Target, the Mlr4654 protein from Hyphomicrobiales: MPISYSLPAKRRAAAFIVSAMAGLFAGQALADDVTFIMKNSHENAVEVELYSQDRKHVWPGGNEVYYLDDGDSKQIKLSCQQGETICYGAWVSGDKQTYWGTGPNNKDSCEDCCYTCEGGETEEINLVE

Starting design, a 64-residue minibinder: QGVLIPLSENRWLYIYYDEDAGRIKWARITRLPNGEYVIIYYFYDGGRIYQFDEERTKNLELEL

Co-folded model of the target and the binder:
Amino acid sequence: MPISYSLPAKRRAAAFIVSAMAGLFAGQALADDVTFIMKNSHENAVEVELYSQDRKHVWPGGNEVYYLDDGDSKQIKLSCQQGETICYGAWVSGDKQTYWGTGPNNKDSCEDCCYTCEGGETEEINLVE
Amino acid sequence: QGVLIPLSENRWLYIYYDEDAGRIKWARITRLPNGEYVIIYYFYDGGRIYQFDEERTKNLELEL
């Protein structure tokens, strides 16, 4: 039972250890962002996920997905690691056979759907036939 | 029309019914240090959560 958890005695020691490891973060990520400008010009709603190519990370993540109704234009701002390569996958809601970018679950290699996390915005990515 | 639930000092959950869509939706609202609010909107369908909109604004009146 998660009582107080007053941390099983060892939890505080683990926190200590994590603090000690912080000094070895050379080459680690600086936080940054990138904004994907996406327009759904397809006639049906579209679902979107974004996939890091440098680590196992998906936006939005969990059991979530971005949703663009037909005709929607949205700005999707991602918190990411500076320099990280991020590619989009988009597909028709209810029909994963019609897709753009990597497709669902990062299934296809795609060089022209990837962007770098460096504080800017993409060009408008127009999801059309 | 909906229920506003404080989650922390700078975060709220707003749950409402969208009559045009015929479904319950919710928003997570975060107030940033600069006073701007980020509002992210969701709905649930078929076992999946859909994030369908995001707003950023300084003009948000949360009910008292």

The site centers on an exposed strand edge of the target, E64 to Y67. Binder strand 5 pairs with it: I49 makes backbone hydrogen bonds with target N63 and V65, and Q51 with target V65 and Y67. Binder F43, Y50 and F52 gather against target Y67, while binder D53 forms a salt bridge with target K74. The structures, and the binding outcomes judged from them, are computed rather than measured.

## Trial 1: F43Y, Y50K

The F43Y/Y50K variant shows greatly reduced predicted binding. In the starting design, our first baseline, F43 on strand 4 rests on target Y67, and Y50 on strand 5 lies across target E47, V65 and Y67. With both changed, the binder cannot be placed reliably, and this trial cannot separate their effects.

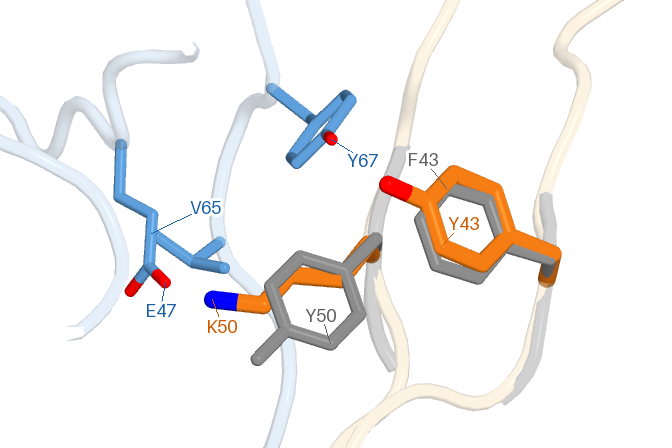
F43Y and Y50K laid onto the baseline pose, with old side chains gray, new ones orange, and target E47, V65 and Y67 blue. These views use one predicted model apiece and draw its polar contacts as dashes; only those that persist from model to model count as bonds in the text.

## Trial 2: Q51I

Q51I leaves the binder's predicted hold on the target much tighter. Glutamine lies against target Y66; isoleucine keeps that contact and the backbone pairing, and also reaches target P60 and E64. Its branched, nonpolar side chain favors strands and probably fits this patch more snugly. The variant becomes the baseline.

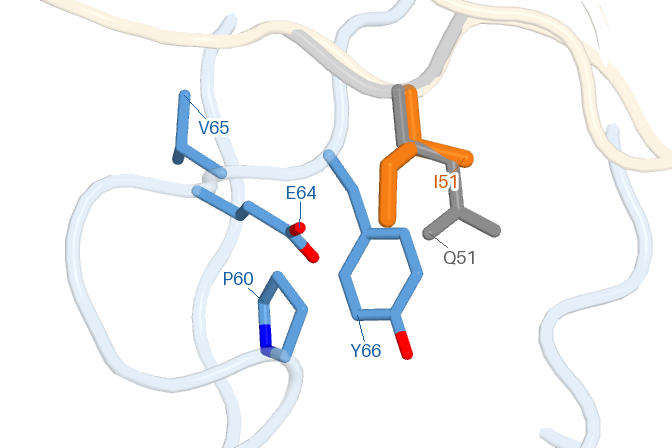
Q51I beside target P60, E64, V65 and Y66.

## Trial 3: I51M

If I51M is introduced, binding is predicted to weaken sharply. Isoleucine's fit against target P60, E64 and Y66 gives way to an uncertain pose. Methionine is also nonpolar, but longer and more flexible, which suggests that shape matters here as well as hydrophobicity. I51 stays.

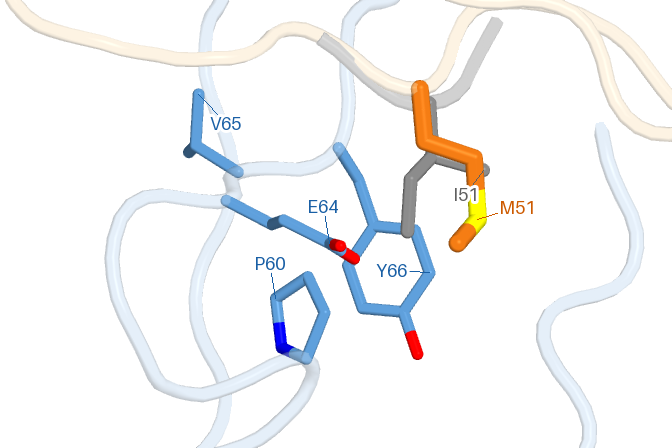
I51M with target P60, E64, V65 and Y66.

## Trial 4: Y42R, F43L

The Y42R/F43L variant shows much weaker predicted binding and is dropped. On strand 4, Y42 only grazes target E64, whereas R42 forms a salt bridge with it. However, the pose moves, binder R28 loses its own bridge to that glutamate, and L43 gives up phenylalanine's contact with target Y67. The new charge pair may merely replace an old one while packing is lost.

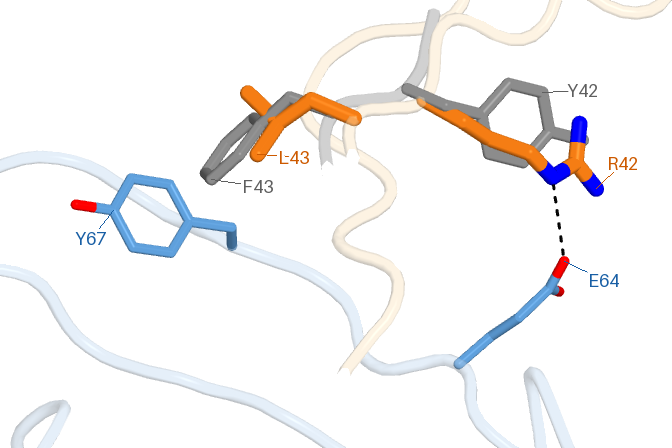
Y42R and F43L near target E64 and Y67.

## Trial 5: I51Q, D53V

Together, I51Q and D53V leave the predicted hold far looser than the baseline's, and neither is kept. No dependable pose emerges. Restoring glutamine undoes the gain of trial 2, and valine cannot reproduce the salt bridge from D53 to target K74, so both may contribute.

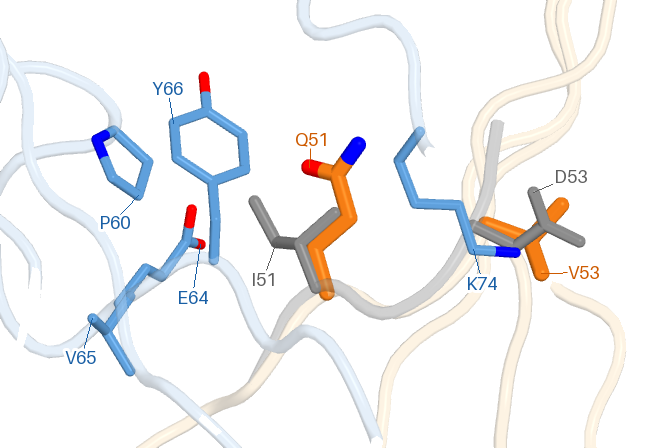
I51Q and D53V laid onto the baseline pose, with target P60, E64, V65, Y66 and K74.

## Trial 6: I51Y

With I51Y, binding is expected to fall steeply. The variant has no convincing placement, so we can only infer that a bulky ring suits the space by target P60, E64 and Y66 less well than isoleucine. The baseline stands.

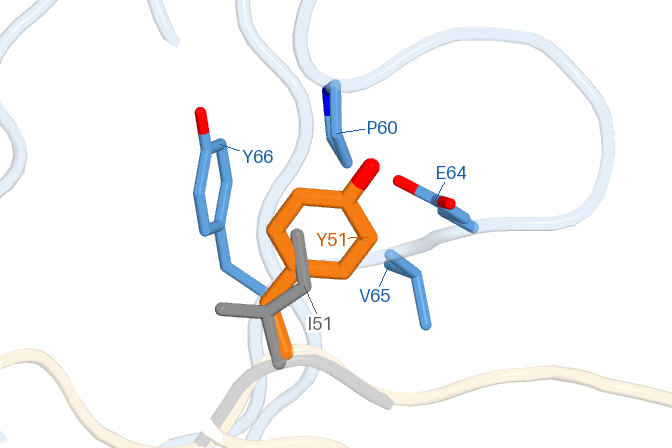
I51Y overlaid on the baseline pose, beside target P60, E64, V65 and Y66.

## Trial 7: I49K

The I49K variant shows reduced predicted binding and is set aside. On strand 5, I49 touches target N63 and E64. Lysine preserves the backbone pairing and adds a salt bridge to target E64, but the binder shifts and its R28 again loses that partner. New contacts from binder R48 to target N63 and from the F52 backbone to target K74 apparently do not compensate. As in trial 4, two positive side chains may be competing for one glutamate.

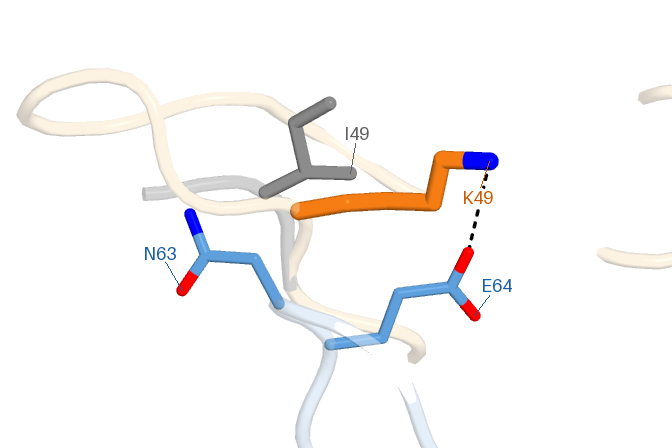
I49K by target N63 and E64, with the old binder laid onto the new pose.

## Trial 8: Y42F, Y50W, I51L, D53L

Y42F, Y50W, I51L and D53L leave the modelled hold much looser, so the baseline is unchanged. They remove a hydroxyl near target E64, enlarge the ring over target V65, reshape the side chain against target Y66 and remove the charge facing target K74. The pose is unreliable, and no single mutation can be blamed.

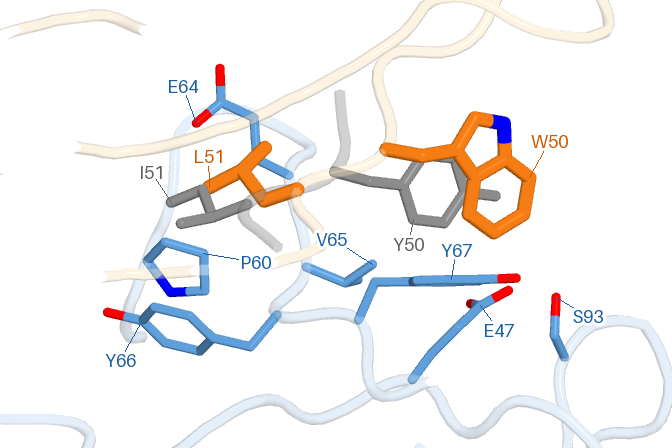
I51L and Y50W among target E47, P60, E64, V65, Y66, Y67 and S93.

## Trial 9: Y42F, F43L, R48E, D53K

If Y42F, F43L, R48E and D53K are introduced, predicted binding drops heavily, and all are discarded. R48, on strand 5, lies on target V65 near target K96. Glutamate might ease that repulsion, but the site is also rich in acidic residues. Meanwhile, D53K puts a like charge by target K74 and F43L takes a ring away from target Y67. Without a trustworthy pose, these remain possible causes.

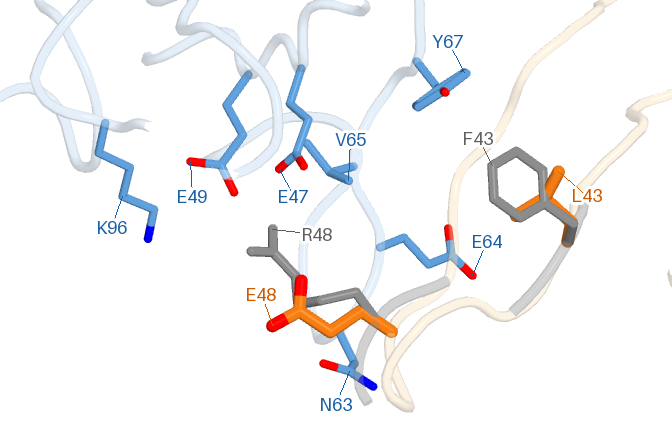
R48E and F43L laid onto the baseline pose, with target E47, E49, N63, E64, V65, Y67 and K96.

## Trial 10: W12Y, I40V, G46R, N59E

The variant carrying W12Y, I40V, G46R and N59E shows improved predicted binding and becomes the baseline. Binder positions 12, 40 and 59 make no lasting target contact before or after. Nor does loop residue G46, but R46 forms a salt bridge with target E47 and a hydrogen bond with target S93. Binder R48 also gains a hydrogen bond to the target E64 backbone. The new polar contacts plausibly help, though none of the mutations is tested alone.

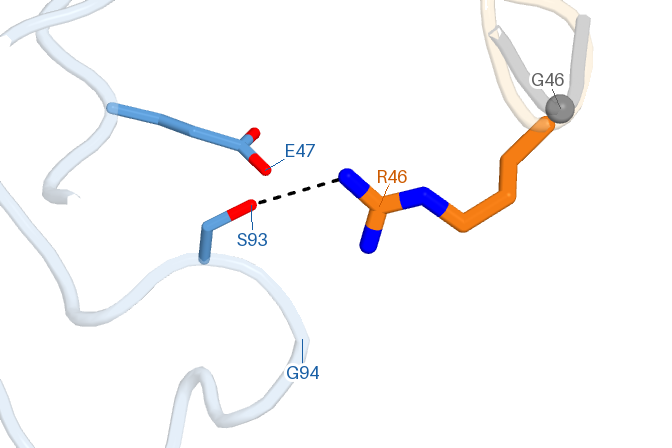
G46R with target E47, S93 and G94.

## Trial 11: R48I

R48I leaves the predicted hold far looser. In the baseline, R48 forms a salt bridge with target E49, bonds to the target E64 backbone and rests on target V65. Isoleucine could supply only the packing, and the binder finds no clear pose. Arginine's polar contacts seem to outweigh its closeness to target K96, and it stays.

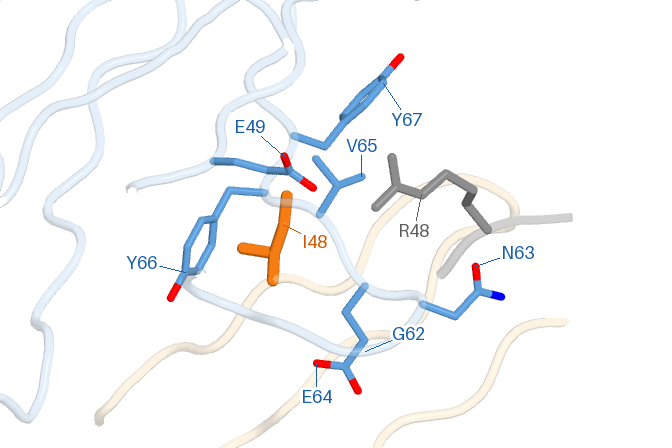
R48I overlaid on the baseline pose, with target E49 and G62 through Y67.

## Trial 12: F43N, R48S, Y50H, D53P

With F43N, R48S, Y50H and D53P, binding is predicted to weaken greatly, and the set is rejected. It changes two rings lying on target Y67 and removes the charged partners of target E49 and K74. Proline may also distort strand 5. Any of these could explain why the binder is no longer placed with confidence.

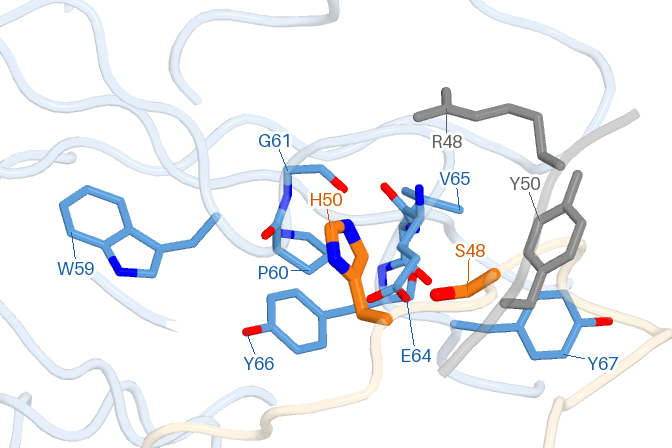
R48S and Y50H laid onto the baseline pose, with target W59 through G61 and E64 through Y67.

## Trial 13: R46Q, R48L, F52Y, D53N

The R46Q/R48L/F52Y/D53N variant shows far weaker predicted binding and is not kept. Q46 loses touch with target E47 and S93, L48 trades arginine's contacts for packing against target N63, and N53 holds target K74 by only a hydrogen bond. Y52 still meets target Y67, but I51 slips off target E64. The combined loss of salt bridges is a likely cost.

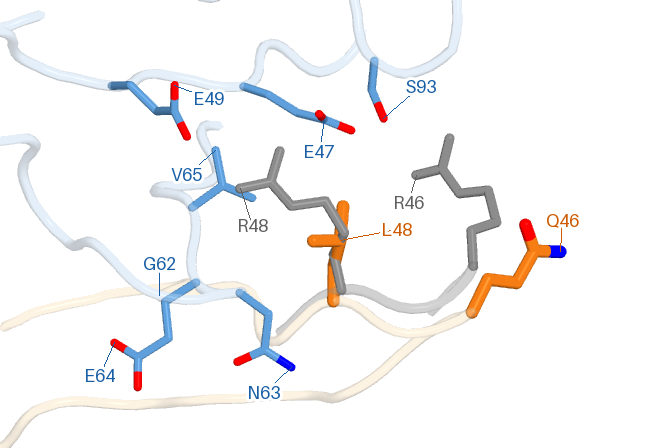
R48L and R46Q with target E47, E49, G62 through V65, and S93.

## Trial 14: F52Y

F52Y alone leaves the predicted hold looser, so F52 remains. Either ring at this strand 5 position sits against target Y67, although the pose shifts with the added hydroxyl. The contacts do not explain the loss.

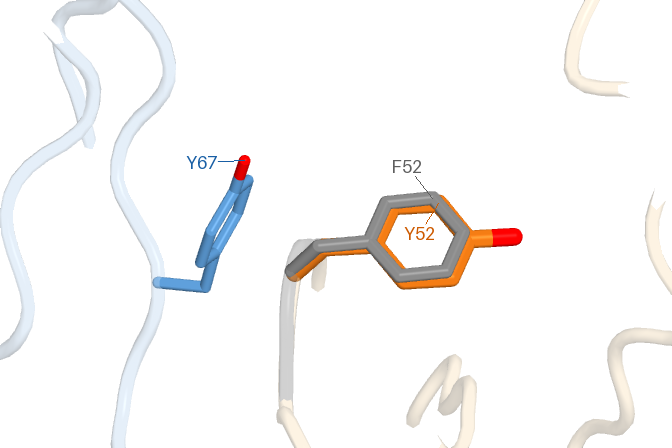
F52Y beside target Y67.

## Trial 15: Y50K, E63P

If Y50K and E63P are introduced, binding is predicted to improve, and both enter the baseline. K50 keeps tyrosine's packing against target E47, V65 and Y67, and replaces its hydrogen bond to target E47 with a salt bridge, while binder R46 loses its bridge there. Binder position 63, in a loop, has no stable target contact either way.

Lysine's long stem and charged tip may suit this mixed surface, though E63P could contribute. The loss in trial 1 now appears to reflect F43Y or the different surrounding sequence.

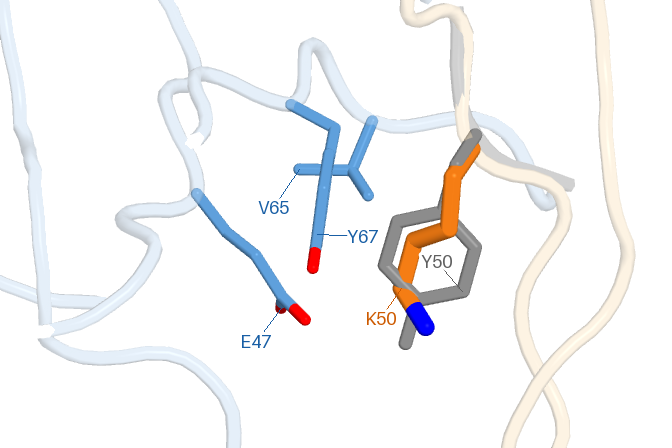
Y50K with target E47, V65 and Y67.

## Trial 16: R48S, K50W, I51Q, F52S

The R48S/K50W/I51Q/F52S variant shows sharply reduced predicted binding, and the baseline holds. These strand 5 mutations remove the charges paired with target E49 and E47, the isoleucine by target P60 and a ring on target Y67. No credible pose remains, probably because so much of the interface changes at once.

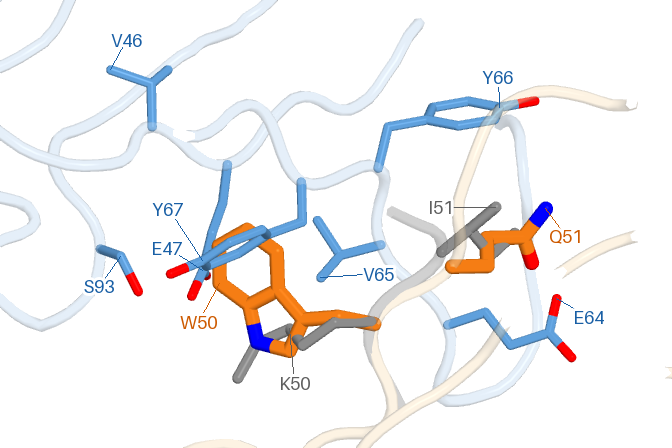
K50W and I51Q laid onto the baseline pose, with target V46, E47, E64 through Y67, and S93.

## What the target wants

The best design comes from trial 15: QGVLIPLSENRYLYIYYDEDAGRIKWARITRLPNGEYVIVYYFYDRGRIKIFDEERTKELELPL

It carries W12Y, I40V, G46R, Y50K, Q51I, N59E and E63P. Its interface is confidently modelled, and its predicted binding is far better than the starting design's.

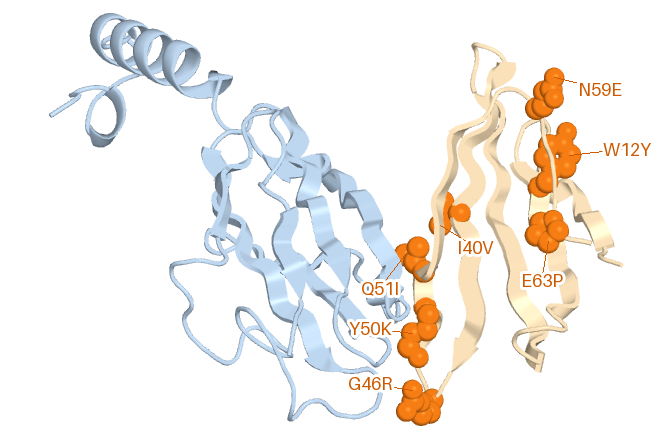
The final complex, with the target pale blue, the binder pale orange and side chains that differ from the start as orange spheres.

The predictions favor a binder strand whose positions 49 and 51 pair with the backbone of target N63, V65 and Y67. Isoleucine suits both, most clearly at 51, where it far outperforms glutamine, methionine and tyrosine. Phenylalanines at 43 and 52 cover target Y67. Around this core, the favored design matches charges: R48 with target E49, K50 with target E47 and D53 with target K74, while R46 hydrogen-bonds to target S93. Support for binder positions 43, 46, 50 and 53 is less direct, since they change only alongside others.

The predictions argue against isoleucine at 48, a hydroxyl on the ring at 52, stripping away the salt bridges, and adding positive charges near target E64 that displace an existing partner.